# Designing a nanobody against UPF0102 protein I5731_06185

Target, UPF0102 protein I5731_06185 from Alphaproteobacteria: MPDRSRRPSPGTGTARRRRAEGWGNTAERIVELILRARGWRVLARRFETHSGEIDLVVRRGGTVAFVEVKAREDLAGAAEAVDVRSRRRIVRAAMLFMQKHPALAGCDQRFDVALVRRWRWPVIITDAFRADD

Starting nanobody, numbered sequentially along its chain: QLQLQESGPGLVKPSETLSLTCTVSGGSSSFSYYHWGWIRQPPGKGLEWIGHISSGGSTDYNPSLENRVTISVDTSKNQFSLKLSSVTAADTAVYYCARILRILDEPPYPDVRGQGTLVTVSS

Backbone model:
Amino acid sequence: MPDRSRRPSPGTGTARRRRAEGWGNTAERIVELILRARGWRVLARRFETHSGEIDLVVRRGGTVAFVEVKAREDLAGAAEAVDVRSRRRIVRAAMLFMQKHPALAGCDQRFDVALVRRWRWPVIITDAFRADD
Amino acid sequence: QLQLQESGPGLVKPSETLSLTCTVSGGSSSFSYYHWGWIRQPPGKGLEWIGHISSGGSTDYNPSLENRVTISVDTSKNQFSLKLSSVTAADTAVYYCARILRILDEPPYPDVRGQGTLVTVSS
């Protein structure tokens, strides 16, 4: 069990970056647990391609959701938390994912944003952006 | 700042169709990224959701109204509309348009709302 959040900072940007990465991993784990508890099956974690990366790919019934996880403190601008370039990269990675999994061709595709907030339950904004963006 | 403005007749005769338009302005947000909807408040009662529409045209209506409700969107004009057919006095209410966030396993969240417009159904 790695304890990334407790390492002393040496006063450089490296320590600050390592803490941010550790929090991002924890946020993704929390979202995964919530989605599993709600009946979603995890198809992939951190699906990486040369065109982009998707934090989580999940399925429930006839729906495949591509989930981007963000550490945010409020709901204001929640859908805008993923900028246009990031949306394009996520959509491209999703297209490649679906090509690799032809058994999923009949499923509806959805792009969701999960907001992980300190001291509050995470919120999953469904259908937060579209492929044609 | 994002602004929503309702427009349409304030008086509608029974059995006719109530028709409202919401104009979306002032935001940097793409119209295509959000869901858009209508809620109403009859006099002395709580808020009642009517329905919402995605920019792609997918609709979700309150089952109690779905036989009479049509919501449409015109992304080229940054507008969406409500038509409620066969109105009666029970449809008298303040009508609000809203921007809607869909939250997994929770009711839709109206994060920006118009000021509202009173529509009276009367002979």

All structures and binding effects here come from computation, not measurement.

## Trial 1

With the starting nanobody as the reference, what does D111→A in CDR3 do?

Predicted affinity increases, and this variant becomes the reference. The aspartate has no stable partner, while alanine grazes target A76. Binder Y34 loses contact with target A79, so the benefit may come from removing an unpaired charge near a nonpolar surface.

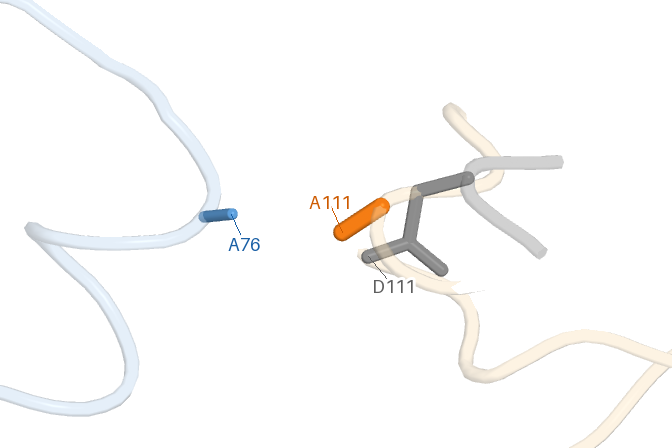
D111→A beside target A76, with the old side chain gray, the new one orange and the target blue. Each close-up shows one of several predicted models, with close polar atoms joined by dashes; some don't hold up in repeat predictions, and the text doesn't count them.

## Trial 2

How does R102→G in CDR3 fare?

Predicted binding is weaker, so the reference stands. The backbone hydrogen bond to target T126 survives, but target D127 loses its salt bridge to the arginine and its hydrogen bond to binder H35. Binder D105 gains a salt bridge to target R60. Glycine's flexibility may loosen the loop.

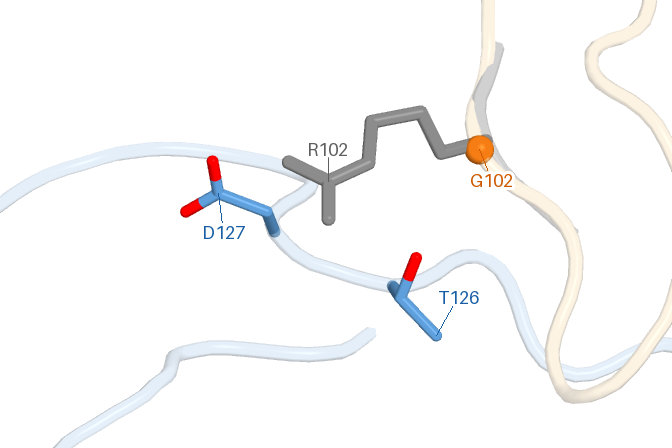
R102→G with target T126 and D127.

## Trial 3

What follows from pairing S29→I in CDR1 with G56→A in CDR2?

Predicted affinity is far lower, and neither is kept. Isoleucine cannot make the serine's hydrogen bond to target R87. Alanine gains contact with target D133, but the binder shifts and its H35 loses a hydrogen bond to target D127. Either substitution could be responsible.

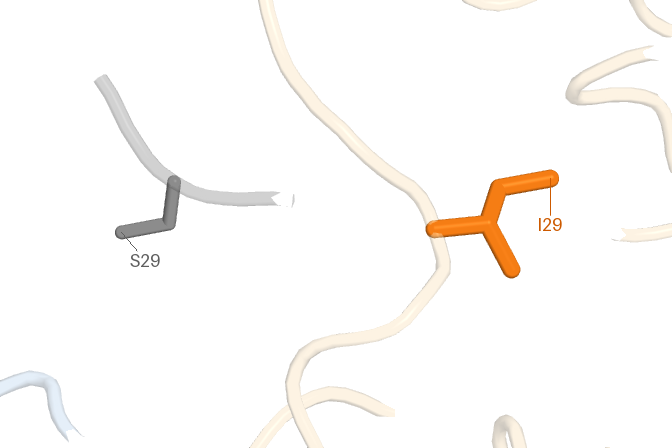
S29→I, with the old binder overlaid on the new pose and no target residue near enough to draw.

## Trial 4

What about Y33→I in CDR1 with S55→F in CDR2?

Predicted binding is essentially unchanged, and the reference stays. Tyrosine's contacts with target R87 and D132 give way to isoleucine's with A79, I125 and A128, while phenylalanine skims target D133. The repositioned binder gains hydrogen bonds but loses its H35 and Y109 contacts, so the effects may cancel.

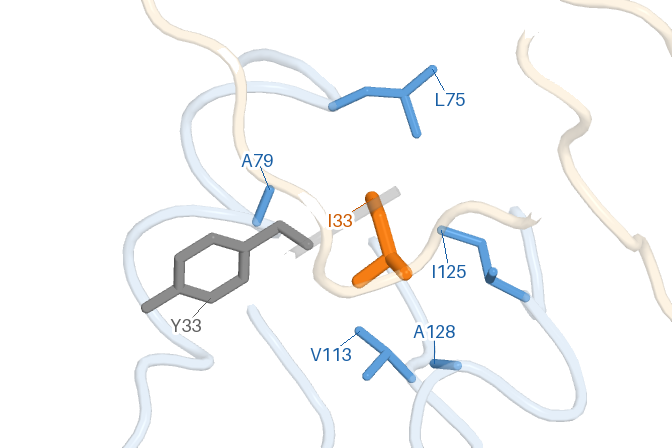
Y33→I near target A79, I125 and A128, with the old binder overlaid on the new pose.

## Trial 5

What is the effect of R102→P?

Predicted affinity holds about level, and proline is not adopted. The backbone bond to target T126 persists, the salt bridge to D127 goes, and binder I103 gains contact with target I125. The bridge thus seems dispensable, suggesting that glycine's drawback is flexibility.

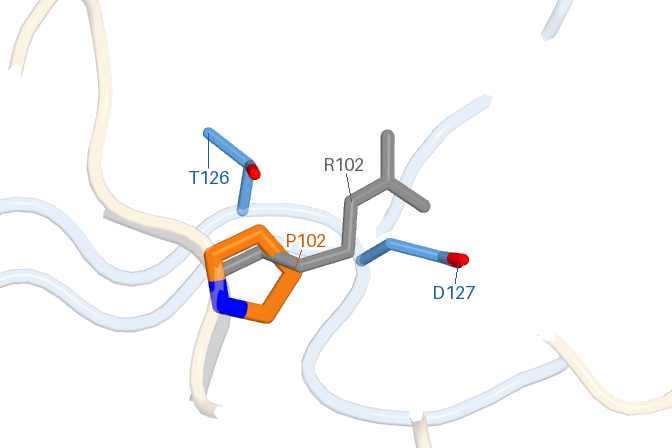
R102→P with target T126 and D127.

## Trial 6

How does CDR3 respond to D105→N with Y109→R?

By the model, this variant is far less likely to bind, and it is discarded. In the reference, the aspartate lightly contacts target R38 and R60, and the tyrosine rests on target L75. No reliable complex emerges for the variant, though a more positive loop plausibly suits this arginine-rich target poorly.

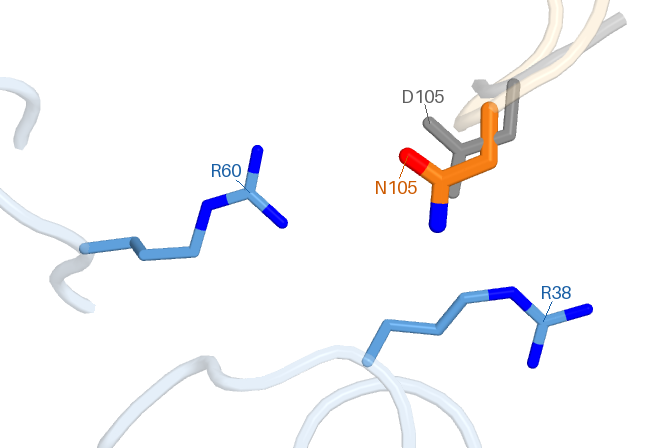
D105→N with target R38 and R60.

## Trial 7

What does Y109→W do on its own?

Predicted binding is reduced, so tyrosine stays. Tryptophan loses the contact with target L75 and finds no lasting replacement, although binder D105 gains a salt bridge to target R60. The larger ring may not fit where tyrosine does.

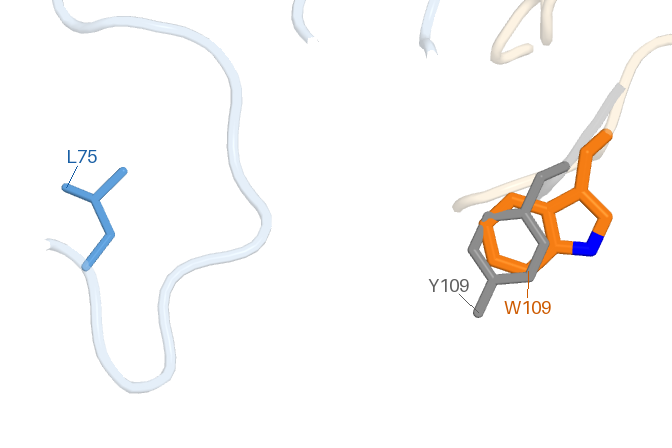
Y109→W with target L75.

## Trial 8

What happens when Y33→G in CDR1 accompanies S54→Y in CDR2?

Predicted binding is stronger, making this the new reference. Glycine gives up the ring's packing against target R87 and D132 but hydrogen-bonds to R87 through its backbone. Replacing an unengaged serine, Y54 both packs against and hydrogen-bonds to target R130 and D133. Binder S29, Y34 and S58 also gain contacts, while H35 loses one. Neither substitution can be credited alone.

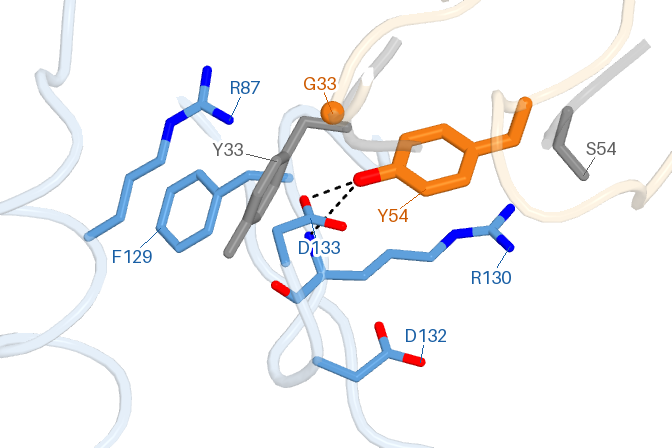
Y33→G and S54→Y with target R87, R130, D132 and D133.

## Trial 9

How do G33→R and A111→W compare with this reference?

Predicted affinity decreases, and both are dropped. Arginine hydrogen-bonds to the backbone of target A79 but puts a positive charge beside target R87. Tryptophan covers target L75 and A76 more fully than alanine, yet binder R99 and L101 lose their packing against A79. Repulsion, crowding or both may be at work.

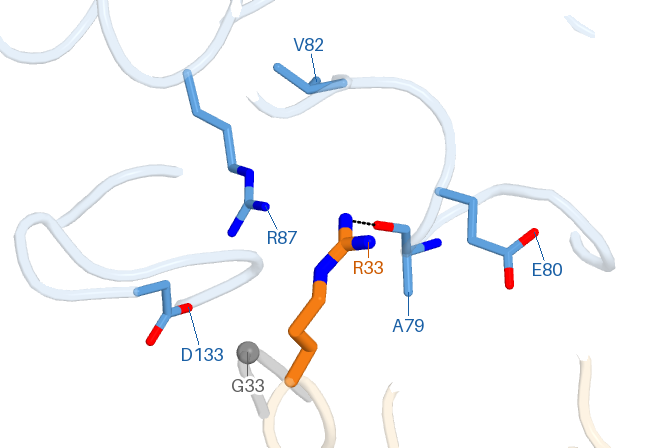
G33→R with target A79, E80 and R87.

## Trial 10

What comes of L101→M with I103→V in CDR3?

Predicted binding is much weaker, leaving the reference in place. Leucine spans target L75, A78, A79 and I125, whereas methionine retains only I125. Valine, like isoleucine, contacts target V123. The lost packing points toward position 101, though the pair cannot establish that.

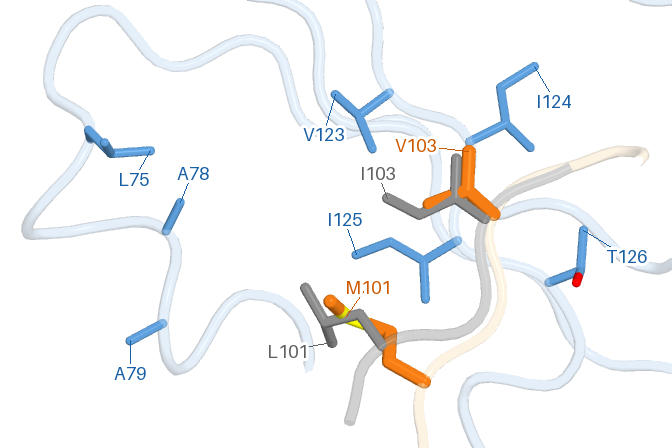
L101→M and I103→V with target L75, A78, A79, V123 and I125.

## Trial 11

How does Y54→R in CDR2 fare alongside L104→K in CDR3?

The variant is much less likely to bind, by the model, and is set aside. It cannot be placed confidently, so its contacts are unknown. In the reference, tyrosine engages target R130 and D133, and leucine lies against target I124 and T126. Both replacements would bring positive charge near target arginines, a likely penalty.

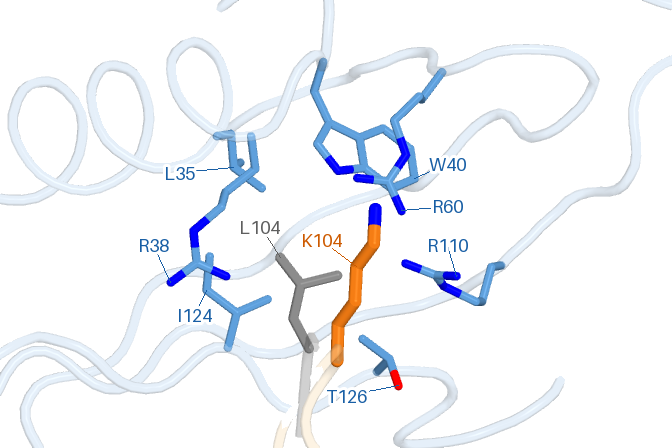
L104→K overlaid on the earlier design's pose, near target R38, W40, R60, I124 and T126.

## Trial 12

Does I103→L in CDR3 change anything?

Predicted affinity stays about the same, and isoleucine remains. Packing moves from target V123 to I125, and binder S58 loses its hydrogen bond to target R130. This hydrophobic strand appears to accept either shape.

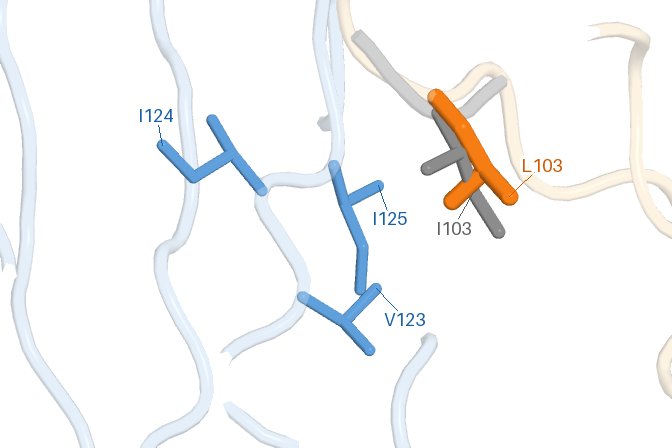
I103→L with target V123, I124 and I125.

## Trial 13

What results from D105→T with A111→V?

Predicted affinity decreases sharply, so neither carries forward. Threonine touches target R38 but cannot reproduce the aspartate's salt bridge, and valine only brushes target L75. Binder S29 and G33 also lose their hydrogen bonds. The missing negative charge may matter, but its effect is not isolated.

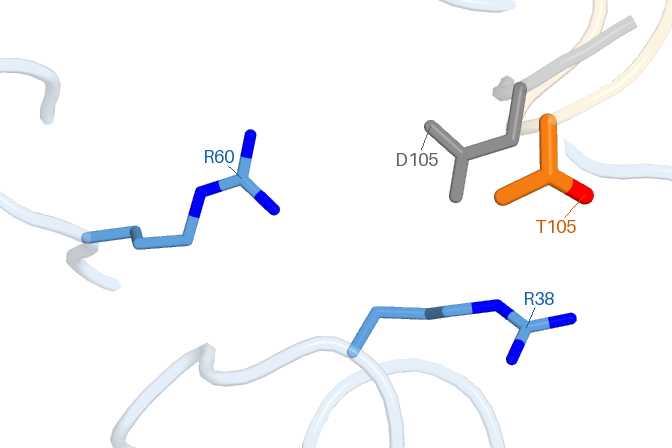
D105→T with target R38 and R60.

## Trial 14

Where does Y34→F in CDR1 with R102→Q in CDR3 lead?

Predicted binding is improved, and both enter the reference. Phenylalanine keeps tyrosine's contact with target A79 and adds E80. Glutamine preserves the backbone bond to target T126, shedding both the salt bridge to D127 and a positive charge close to target R130. Better packing, less repulsion or both could explain the gain.

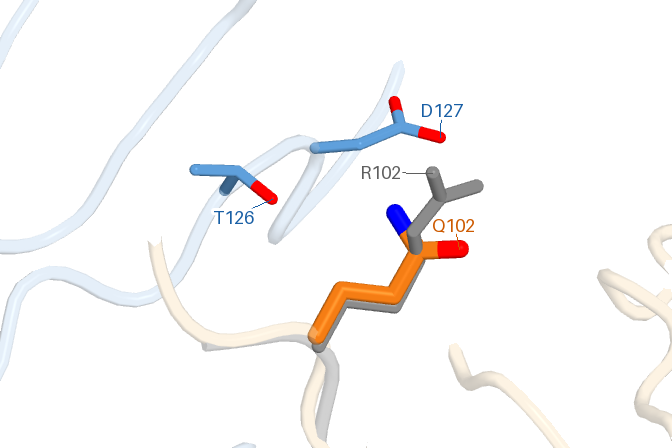
R102→Q with target T126 and D127.

## Trial 15

What do S29→M in CDR1 and L101→D in CDR3 do together?

They make binding far less likely, by the model, and are rejected. No dependable bound structure is available to explain why. Methionine presumably forfeits the serine's hydrogen bond to target E80, while aspartate would bury a charge where leucine meets target L75, A79 and I125.

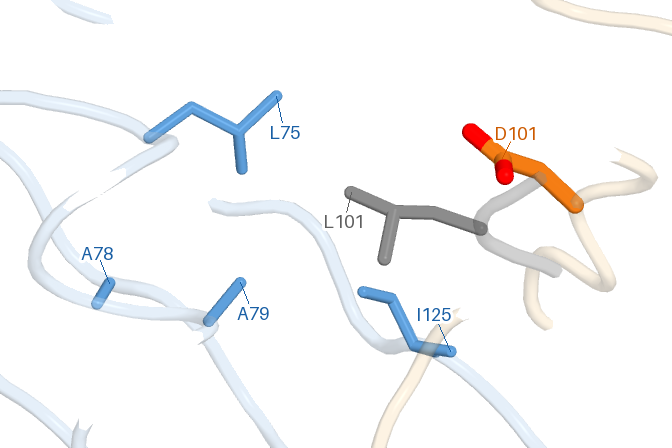
L101→D with target L75, A78, A79 and I125.

## Trial 16

How does Y54→E with A111→Y turn out?

Predicted binding is greatly reduced, and the reference holds. Glutamate trades tyrosine's packing and hydrogen bonds for a salt bridge to target R130, but lies near the negative target D127. Y111 presses more fully than alanine on target A76. Binder H35 gains contacts while S29, G33 and F34 lose some, suggesting a disturbed CDR1 as well as repulsion.

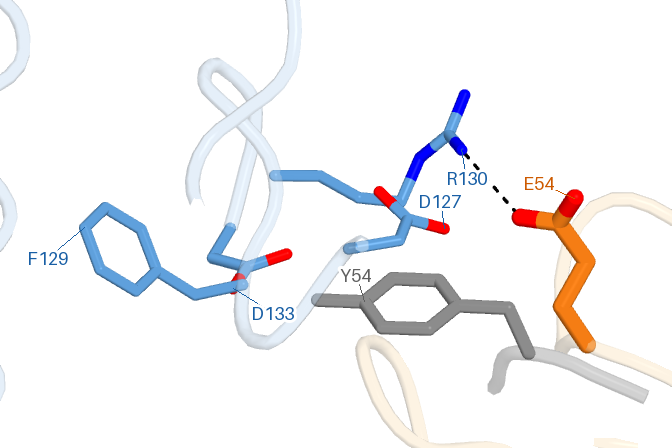
Y54→E with target D127, R130 and D133.

## What the predictions favor

The best design combines Y33→G, Y34→F, S54→Y, R102→Q and D111→A. Its interface is confidently modelled, and its predicted affinity is far higher than the starting nanobody's.

Final sequence: QLQLQESGPGLVKPSETLSLTCTVSGGSSSFSGFHWGWIRQPPGKGLEWIGHIYSGGSTDYNPSLENRVTISVDTSKNQFSLKLSSVTAADTAVYYCARILQILDEPPYPAVRGQGTLVTVSS

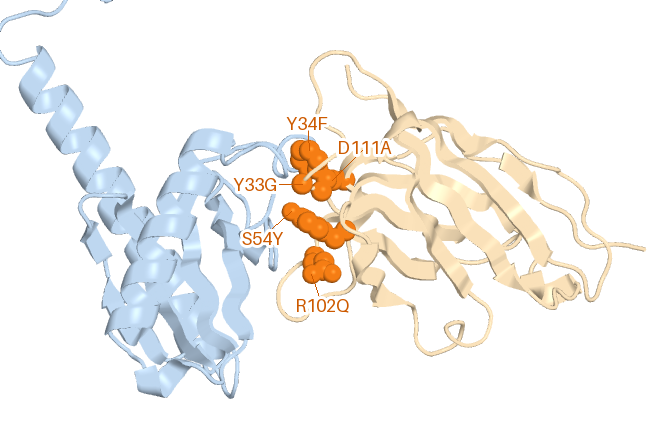
The final complex, with the target pale blue, the binder pale orange and the side chains that differ from the start as orange spheres.

In CDR3, the predictions favor hydrophobic side chains: leucine at 101 against target L75, A79 and I125, isoleucine or leucine at 103, leucine at 104 against target R38, W40, I124 and T126, and tyrosine at 109 on target L75. Binder positions 102 and 104 pair their backbones with target T126 and I124, and 102 needs no charge. Binder R99 and D105 supply salt bridges to target E80 and R60, while small, neutral alanine suits 111.

In the other loops, the favored combination has binder S29 bonding to target E80, G33 offering its backbone to target R87, F34 lying on target A79 and E80, and Y54 engaging target R130 and D133.

Single substitutions argue against glycine at 102, tryptophan at 109 and aspartate at 111. Paired ones warn, less conclusively, against charges at 33, 54, 101, 104 or 109, hydrophobic replacements at 29, extra bulk at 111 and loss of the acid at 105.